# Side-chain changes in a minibinder against a bacterial tripartite tricarboxylate transporter substrate binding protein

Target sequence: MKKLCTAVLFSAIIAFLPLSGQAEGWQPKDPIKLQIGFGAGGSTDIMGRLVAAKIEENTGWNIVVENKPGGGGIAMLSSLVRQKPDGLTLGLGVSTPVYLNLANRGDKLPFNIDSFDYLATILRGEIAMVAKADAPFNTLEELLAYAKEKKGGIAIAFDAKPQQMVLAPVARKADVKFKYVKHKSGAEQIQSILGGHVDVGCLAGGHVKYIESGDLKMIASMSRDRQACAPEAKTLIENGFNLYLEPYFYIAAPKGLPVEVKTALATAFDEAINSESVKKALMDSMHATARNLGPQGTHETLTQGAKDIKILVDEAKSLE

Starting binder, a 64-residue minibinder: QDAEKYKDDIEDKLFVLLVELEDIYEDLKNEAEAKGDEEALKILKWIYKTIEKAIEKAIEEAKK

Here is the predicted structure of the unmutated complex.
Amino acid sequence: MKKLCTAVLFSAIIAFLPLSGQAEGWQPKDPIKLQIGFGAGGSTDIMGRLVAAKIEENTGWNIVVENKPGGGGIAMLSSLVRQKPDGLTLGLGVSTPVYLNLANRGDKLPFNIDSFDYLATILRGEIAMVAKADAPFNTLEELLAYAKEKKGGIAIAFDAKPQQMVLAPVARKADVKFKYVKHKSGAEQIQSILGGHVDVGCLAGGHVKYIESGDLKMIASMSRDRQACAPEAKTLIENGFNLYLEPYFYIAAPKGLPVEVKTALATAFDEAINSESVKKALMDSMHATARNLGPQGTHETLTQGAKDIKILVDEAKSLE
Amino acid sequence: QDAEKYKDDIEDKLFVLLVELEDIYEDLKNEAEAKGDEEALKILKWIYKTIEKAIEKAIEEAKK
């Protein structure tokens, strides 16, 4: 009885040991460098470290996070494109600064969208037009009507050039004036809105708690979808403008990863990004839903986003 | 060997300088436009293009 039960358990263990080769897929032999294209302590840095720590927990891998700031991720990508496609050097960046630089400098950059293998996206930035709760307009239509009567135009806060570039066609089509006021951050924009220094801001997540408290209200979503914190606020598309702004936080490697390396990395990122602890942390700190497009979806989305921003950049240059 | 890594680092920094130069130019252009200063706009554009060319040439040299 004891000898037969021991033999059955041992046989069951042996039967499970030769599981699919997926359990013994590629393993890094050295630390993986995750190069973040933005400075330490920012939202991209926090997000990258959160995901890296979860991958280490799930896999036992060693991931060394490094910050390589400069040019909205251009310094990181210029370095990354020269690295070996061995899975040991990866980059985390934001898509919209890359689109802008490709549109402005295309053939002069040492890379393009096709220079990399893509592994994942962590999330999509949820950007919204936001105003003070007592503003004399509640919708984009009402804002545009108010703008027609306001001498000197509507003051719009922004902290990234793509925000201004997407809203410029809205102002032109509506025949109204927007006065763009550059800010250093979303937090600075909120202070300016609440202080009455601007009429509207372009906010990416920091507005959610102020919407919930009733201090701010959403005028429009700049995403292709409405935002959960203000489901009554229409998108720019629903308002009749064929315009959107959706920054993705992407993971890239140098082009030419072996298939088994790419698969192992993409799986590790997918499991980490979709874990309940990472999803909760992203919602708590960023007010954003984890959104992994996978390798092909990331490549296709960045390719299309670069084309769409190119159109806006070219239109803006034609008006100079 | 060490020279090659130094060239790569210089190239990366030069690309960052191009982006930062454009940001500075756009800020100054917007200020000059607000004042209606057409002479300043011409001077700014000339300075920007001159510095841009110099940086691009330096990038080409760093690749060699």
């Amino acid at each position: 009885m004891k000898k037969l039960c021991t033999a059955v358990l041992f046989s069951a263990i042996i039967a499970f040991l030769p599981l699919s080769g997926q359990a013994e897929g590629w393993q890094p032999k050295d630390p993986i460098k995750l190069q973040i294209g933005f400075g330490a302590g920012g939202s991209t840095d926090i997000m990258g470290r959160l995901v890296a720590a979860k991958i280490e927990e799930n896999t036992g891998w060693n991931i060394v996070v490094e910050n390589k700031p400069g040019g909205g991720g251009i310094a990181m990508l210029s370095s990354l494109v020269r690295q070996k496609p061995d899975g040991l050097t990866l980059g985390l960046g934001v898509s919209t600064p890359v689109y802008l630089n490709l549109a402005n400098r295309g053939d002069k950059l040492p890379f393009n969208i096709d220079s990399f293998d893509y592994l994942a996206t962590i999330l999509r930035g949820e950007i919204a037009m936001v105003a003070k709760a007592d503003a004399p307009f509640n919708t984009l239509e009402e804002l545009l009507a108010y703008a027609k009567e306001k001498k000197g135009g509507i003051a719009i806060a922004f902290d990234a050039k793509p925000q201004q570039m997407v809203l410029a066609p809205v102002a032109r089509k509506a025949d109204v004036k927007f006065k763009y006021v550059k800010h250093k951050s979303g937090a600075e924009q909120i202070q300016s809105i609440l202080g009455g220094h601007v009429d509207v801001g372009c906010l990416a997540g920091g507005h959610v708690k102020y919407i919930e408290s009733g201090d701010l209200k959403m005028i429009a979503s700049m995403s292709r979808d409405r935002q959960a914190c203000a489901p009554e606020a229409k998108t720019l598309i629903e308002n009749g403008f064929n315009l959107y702004l959706e920054p993705y936080f992407y993971i890239a490697a140098p082009k030419g990863l072996p298939v088994e390396v790419k698969t192992a990395l993409a799986t590790a990122f997918d499991e980490a990004i979709n874990s309940e602890s990472v999803k909760k942390a992203l919602m708590d700190s960023m007010h954003a839903t984890a959104r992994n497009l996978g390798p092909q979806g990331t490549h296709e989305t960045l390719t299309q986003g670069a084309k769409d921003i190119k159109i806006l950049v070219d239109e803006a240059k034609s008006l100079e | 060997q060490d020279a090659e890594k130094y060239k790569d680092d210089i190239e990366d920094k030069l690309f960052v300088l191009l982006v930062e130069l454009e940001d500075i130019y756009e800020d100054l252009k917007n200020e000059a436009e607000a004042k209606g200063d057409e002479e300043a706009l011409k001077i700014l554009k000339w300075i920007y293009k001159t510095i841009e060319k110099a940086i691009e040439k330096a990038i080409e040299e760093a690749k060699k």

Nothing was measured in a laboratory: every structure and every effect described here was a computed prediction.

## The middle of helix 1 and its neighbours

The first mutant combined E22M, D27E and Y48H. In the starting binder, the initial incumbent, E22 hydrogen-bonded to target N104 and formed a salt bridge with target R105. D27 paired with target K182, and Y48, on helix 2, hydrogen-bonded to R105. When these changes were introduced, predicted affinity fell. The mutant could not be placed reliably on the target. Removing a charge and shortening a side chain beside the same arginine may have been costly, although the longer acid at position 27 could also have contributed.

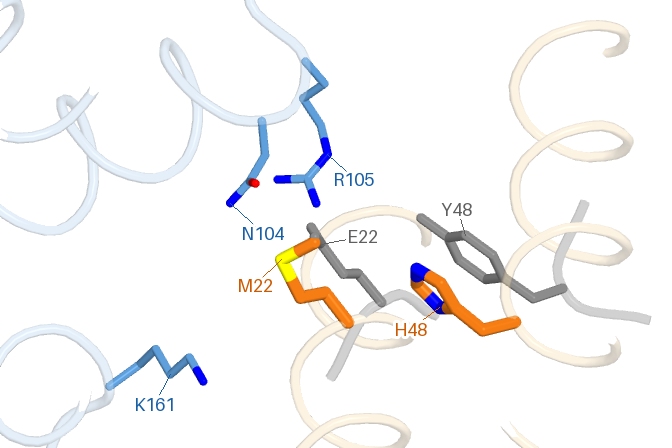
E22M and Y48H near target N104, R105 and K161, with old side chains in gray, new ones in orange and target residues in blue. The close-ups each come from a single predicted structure, whose polar contacts are dashed; the text goes by what most predictions agree on, which may be fewer bonds.

V16Q and L18Y replaced a valine that rested on target G70 and A75 and a leucine that lay against target R105. This mutant was predicted to lose affinity, and its position on the target was uncertain. Glycine and alanine offer a surface close to the backbone, which may have left little room for a long, polar glutamine. Tyrosine may equally have crowded R105.

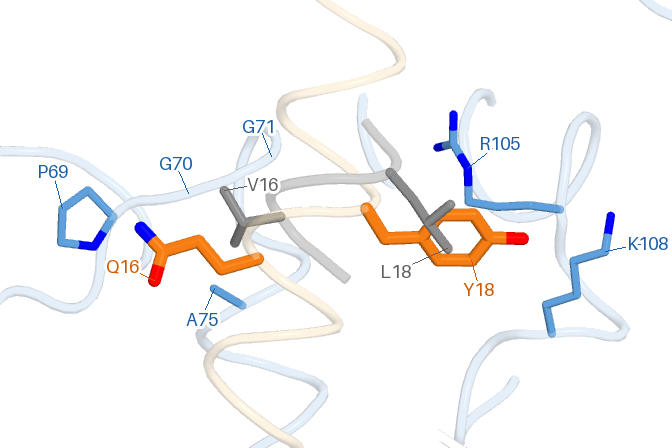
V16Q and L18Y with target G70, A75, R105 and K108.

F15L, V19Q and E52D altered the binder's F15, which covered target K108, L109 and P110; V19, which touched target G71; and E52, another salt-bridge partner of R105. Their predicted effect was to leave binding about as it was, so the incumbent stayed. L15 settled against target I74 and P110, Q19 still met G71, and D52 kept the salt bridge. Position 15 apparently did not require an aromatic ring, and a shorter acid sufficed at 52.

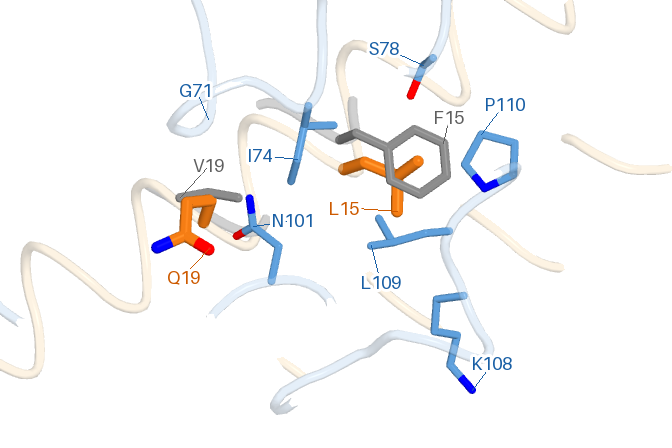
F15L and V19Q with target G71, I74, K108, L109 and P110.

V16T and K29Y changed the valine on target G70 and A75 and a lysine paired with target E320. With both in place, modelled affinity dropped, and no dependable binding arrangement emerged. Threonine nearly matches valine in shape, so any cost there probably came from pressing a hydroxyl against a nonpolar patch. The removal of the lysine's charge was an alternative explanation.

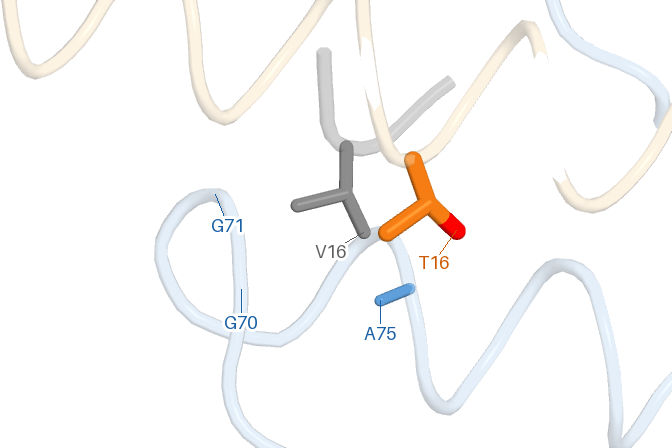
V16T with target G70, G71 and A75.

## The early turns of helix 1 and the central contacts

E11Y and D12E changed acids that both formed salt bridges with target R82; D12 also lay against target S78. The mutant was predicted to keep roughly the incumbent's affinity and was not adopted. Y11 only grazed target P110, while E12 retained R82, reached target K68 with another salt bridge and touched target S79. The charge at position 11 seemed dispensable, at least with an acid at 12.

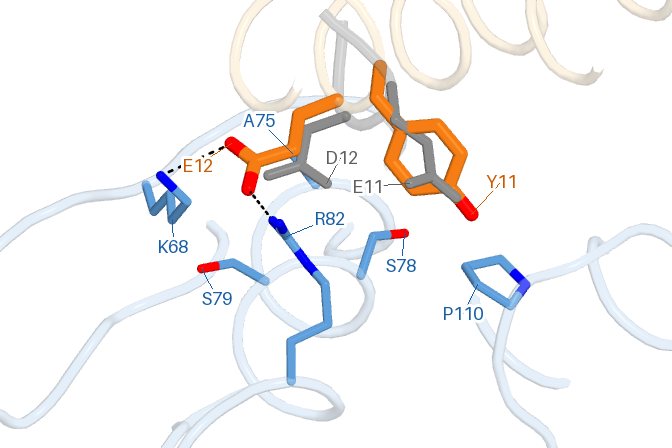
D12E and E11Y with target K68, S78, S79, R82 and P110.

D12W, L18F and E22Y put aromatic rings in place of the aspartate at target S78 and R82, the leucine on R105, and the glutamate bonded to N104 and R105. Their computed effect was to reduce binding. The resulting complex was too uncertain to interpret. Each arginine had lost an acidic partner and been offered bulk instead, a plausible cause that could not be assigned to one position.

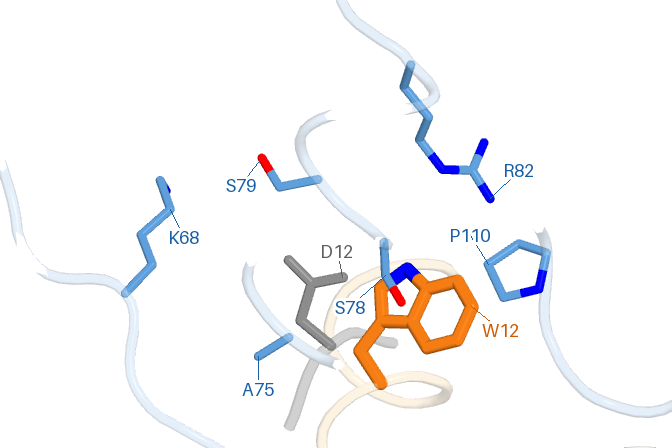
D12W with target K68, S78, S79 and R82.

E11L, L18M and E26Q replaced an acid paired with target R82, the leucine on R105, and a glutamate that brushed target K161. When they were made, predicted affinity held about level, and the incumbent remained. L11 had no lasting contact, M18 lay along R105 and target K108, and Q26 rested on K161. The binder's E52 lost its salt bridge to R105. Flexible methionine probably suited the aliphatic stems of these basic residues much as leucine had.

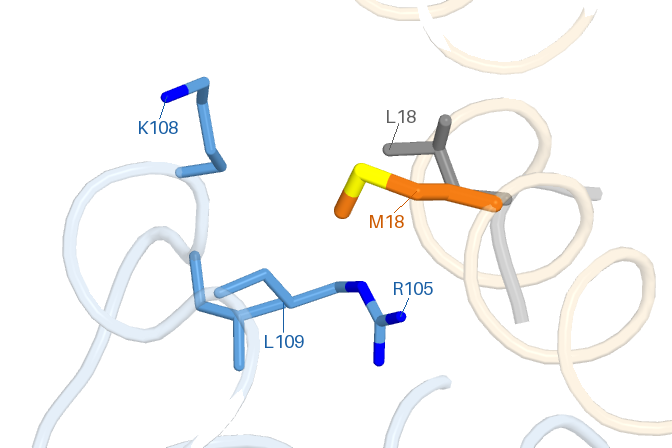
L18M with target R105, K108 and L109.

D12S, F15E and V16L altered the binder's contacts with target S78 and R82, with K108 to P110, and with G70 and A75, respectively. This mutant lost affinity in the prediction and had no well-defined placement. Each change carried a possible penalty: serine gave up a salt bridge, glutamate brought charge onto a leucine and a proline, and leucine enlarged a side chain lying close to the target backbone.

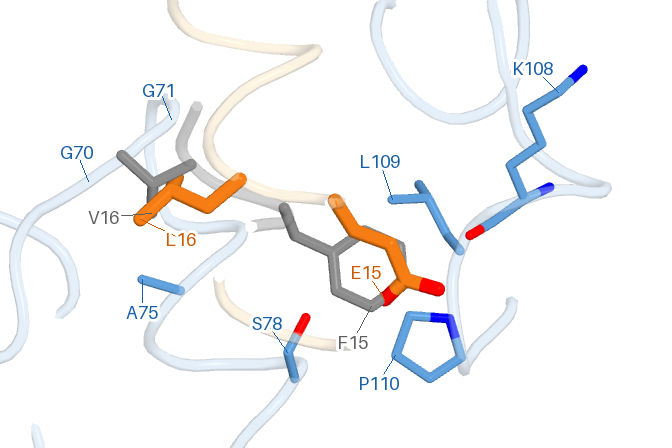
F15E and V16L with target G70, A75, K108, L109 and P110.

E11L, D12W and Y48E removed acids paired with target R82 and the tyrosine that hydrogen-bonded to R105. The expected result was weaker binding, and the new contacts could not be established. Because E11L had been tolerated earlier, suspicion fell on the other changes. Tryptophan may have been too large at position 12, or glutamate, despite its complementary charge, too short to stand in for Y48.

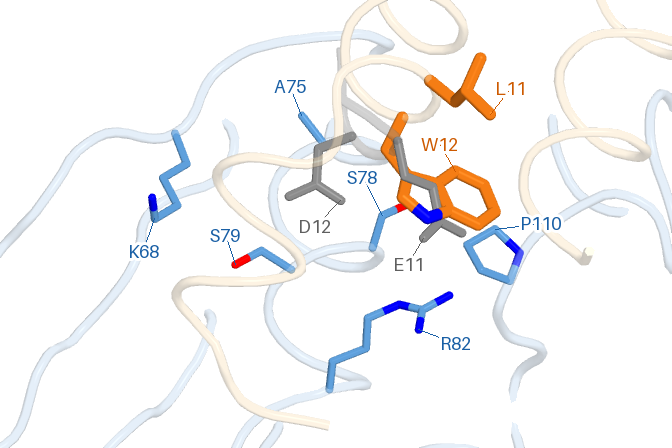
D12W and E11L with target S78, R82 and P110.

E11D, F15L and V16Q changed the glutamate at target R82, the phenylalanine over K108 to P110, and the valine on G70 and A75. Once they were introduced, computed affinity declined, with no trustworthy model of the complex. F15L had been tolerated before, as had more drastic changes at position 11. V16Q was therefore the likeliest cause, though it was never tested alone.

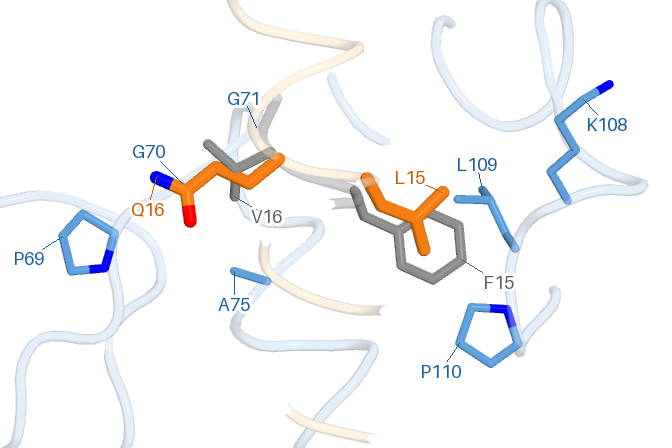
F15L and V16Q with target G70, A75, K108, L109 and P110.

## The far end of helix 1 and the adjoining face

N30T and A34Y changed binder residues that had no persistent contact with the target. The mutant was predicted to gain affinity and became the incumbent. T30 packed against target F158 and Y180, while Y34 lay on target K179 and V181 and made a hydrogen bond involving the backbone with K179. The pair extended the interface onto the target's strands. Threonine's methyl group and tyrosine's broad ring probably supplied useful nonpolar surface, but their shares could not be separated.

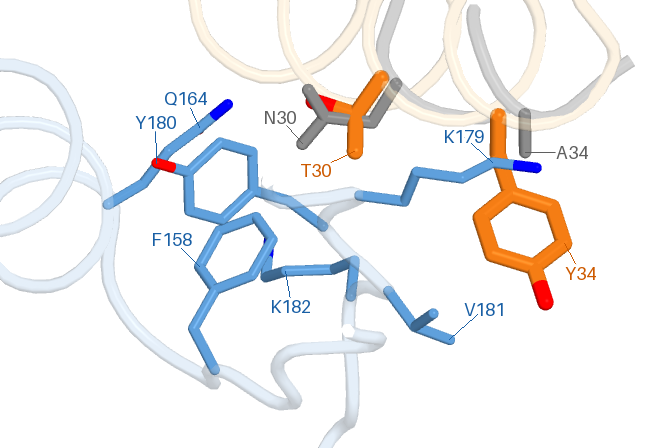
N30T and A34Y with target F158, K179, Y180 and V181, the old binder superimposed on the new pose.

V19M and Y34F were made in this incumbent, where V19 touched target G71 and N101 and Y34 engaged K179 and V181. Their modelled effect was to weaken binding, and the binder's location became uncertain. Phenylalanine lacked the hydroxyl that may have anchored the ring. Methionine may have fitted poorly at 19, although length alone was an unlikely reason, since glutamine had been tolerated there.

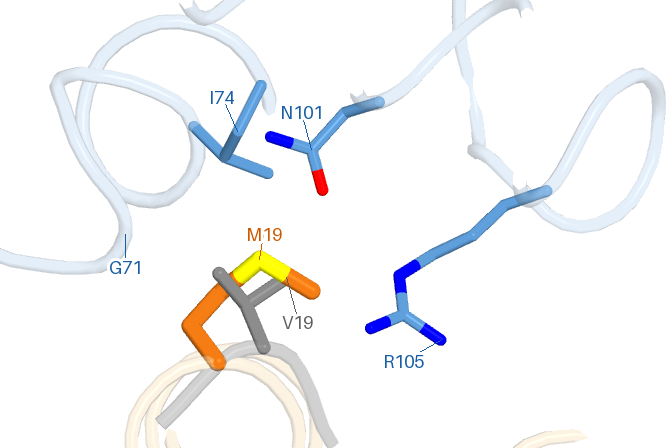
V19M with target G71, I74, N101 and R105.

D8S, L18V and D27Q replaced an aspartate that packed and paired with target R82, the leucine on R105, and the aspartate paired with K182. With these changes, predicted affinity fell, and no convincing complex formed in the model. Shorter side chains at 8 and 18 may have withdrawn packing from the arginines, while neutral glutamine could not preserve the salt bridge at 27.

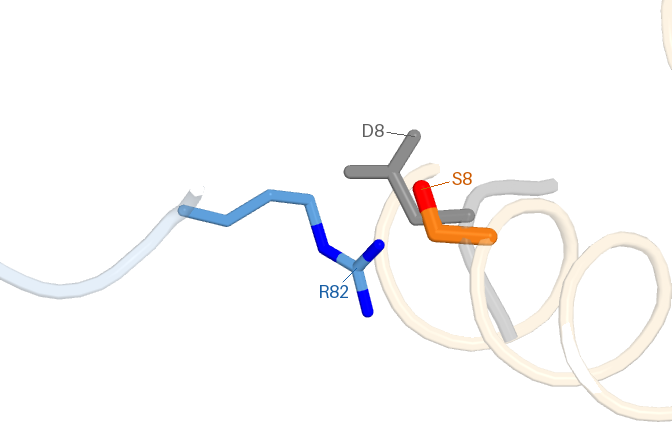
D8S beside target R82.

V16E, D27W and Y34H changed the binder's contacts with target G70 and A75, with K182, and with K179 and V181. This mutant suffered a large loss of predicted affinity and could not be positioned with confidence. A charge against the small nonpolar patch, a broken salt bridge and a smaller ring on the strand may have weakened separate parts of the interface at once.

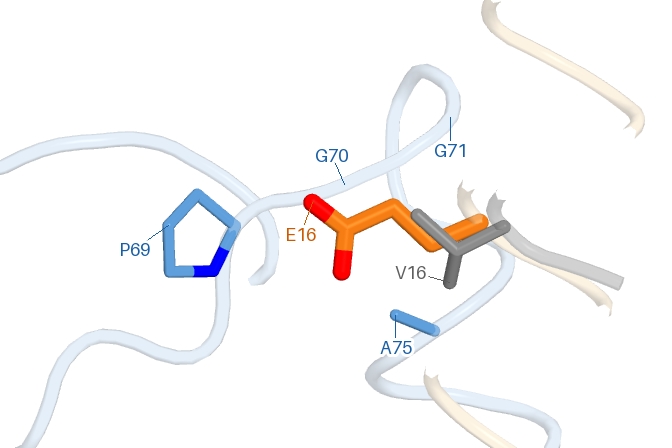
V16E with target P69, G70, G71 and A75.

## The centre and margins of helix 1

F15M, V19I and E26N replaced the phenylalanine on target K108 to P110, the valine on G71 and N101, and a glutamate that now packed and paired with K161. Their predicted effect was to strengthen binding, and the mutant became the incumbent. M15 kept K108 and L109, I19 added target I74 to valine's contacts, and N26 touched K161 without a salt bridge. Elsewhere, the binder's E11 parted from R82 and D12 from S78. Closer nonpolar packing may have outweighed these losses, with isoleucine adding reach while keeping valine's branching, but no change was isolated.

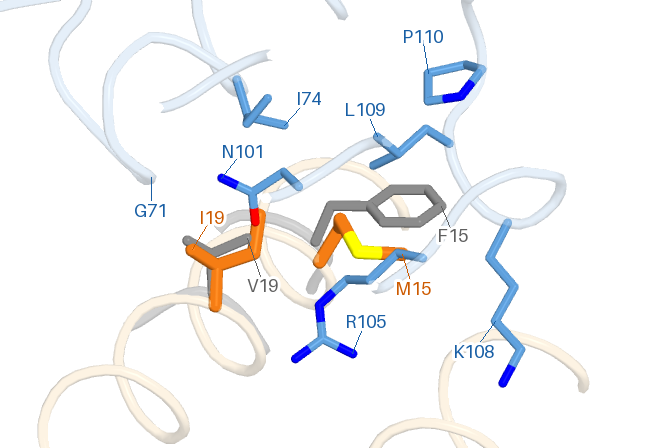
V19I and F15M with target G71, I74, N101, K108, L109 and P110.

K5E, D8I and E11A changed the aspartate that packed and paired with target R82, along with K5 and E11, neither of which now touched the target consistently. When they were added, computed affinity rose, and this mutant became the incumbent. I8 packed on R82, while E5 and A11 made no steady contact. The binder's M15 also reached R105, and its E20 gained a hydrogen bond to the backbone of target G71. Isoleucine may have suited the arginine's stem and alanine may have steadied the helix, but the contacts did not single out a cause.

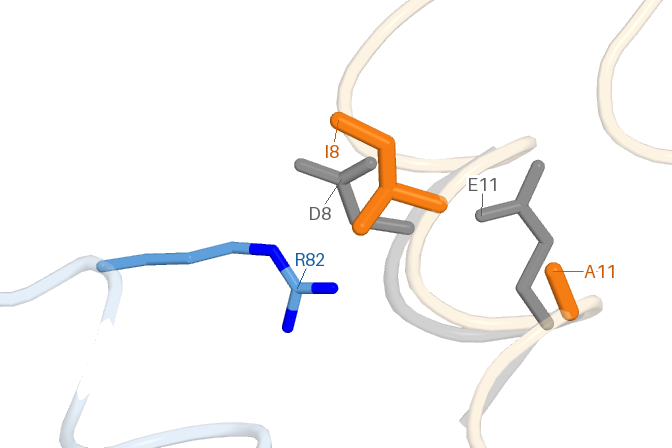
D8I and E11A near target R82.

E20L and N26W replaced the glutamate bonded to the target's G71 backbone and an asparagine that by now only skimmed K161. The mutant was predicted to lose affinity and was set aside. L20 made no stable contact, and W26 packed on K161. The binder's E22 regained a hydrogen bond to N104, but Y48 lost its bond to R105. The added packing apparently did not compensate for the polar contacts given up, although tryptophan's bulk may itself have been unfavorable.

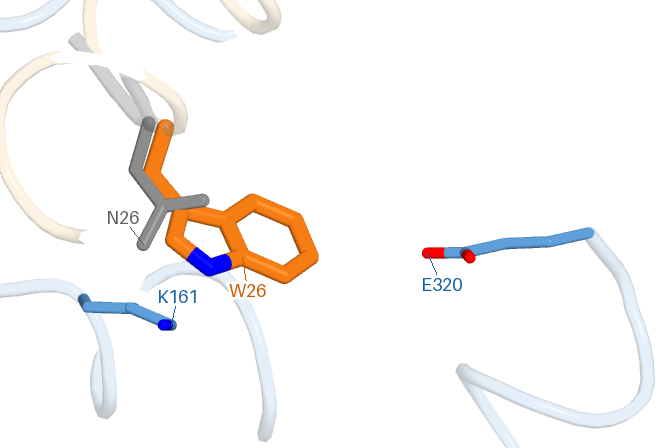
N26W with target K161 and E320.

## The interface as a whole

The best design carried K5E, D8I, E11A, F15M, V19I, E26N, N30T and A34Y. Its predicted binding was far stronger than that of the starting binder, and its interface was modelled with confidence.

Final sequence: QDAEEYKIDIADKLMVLLIELEDIYNDLKTEAEYKGDEEALKILKWIYKTIEKAIEKAIEEAKK

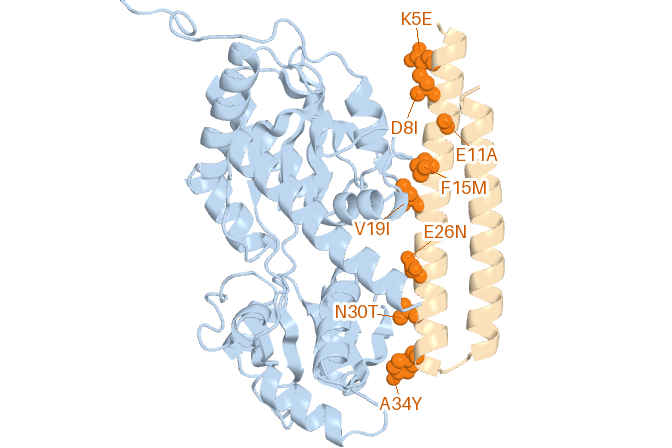
The whole final complex, with the target in pale blue, the binder in pale orange and side chains that differ from the start as orange spheres.

Because changes always came in groups, preferences at single positions remained inferences. The predictions favored a nonpolar centre on helix 1: methionine at 15 against target R105, K108 and L109, valine at 16 on G70 and A75, leucine or methionine at 18 along R105, and isoleucine at 19 on G71, I74 and N101. They also favored extending the interface, with threonine at 30 on target F158 and Y180 and tyrosine at 34 on K179 and V181.

Around this centre, the predictions favored acids facing the target's basic residues: binder position 12 for R82, 22 and 52 for R105, 27 for K182 and 56 for K108. The binder's E20 and Y48 added hydrogen bonds to the G71 backbone and to R105. Some salt bridges appeared expendable, since the best design had isoleucine at 8, alanine at 11 and asparagine at 26.

The predictions argued against replacing V16, as every mutant that did so bound more weakly in the models, and the same held for E22, D27, Y34 and Y48. They also disfavored groups of changes that placed tryptophan at 12, a charge at 15, an aromatic ring or valine at 18, or leucine at 20 together with tryptophan at 26.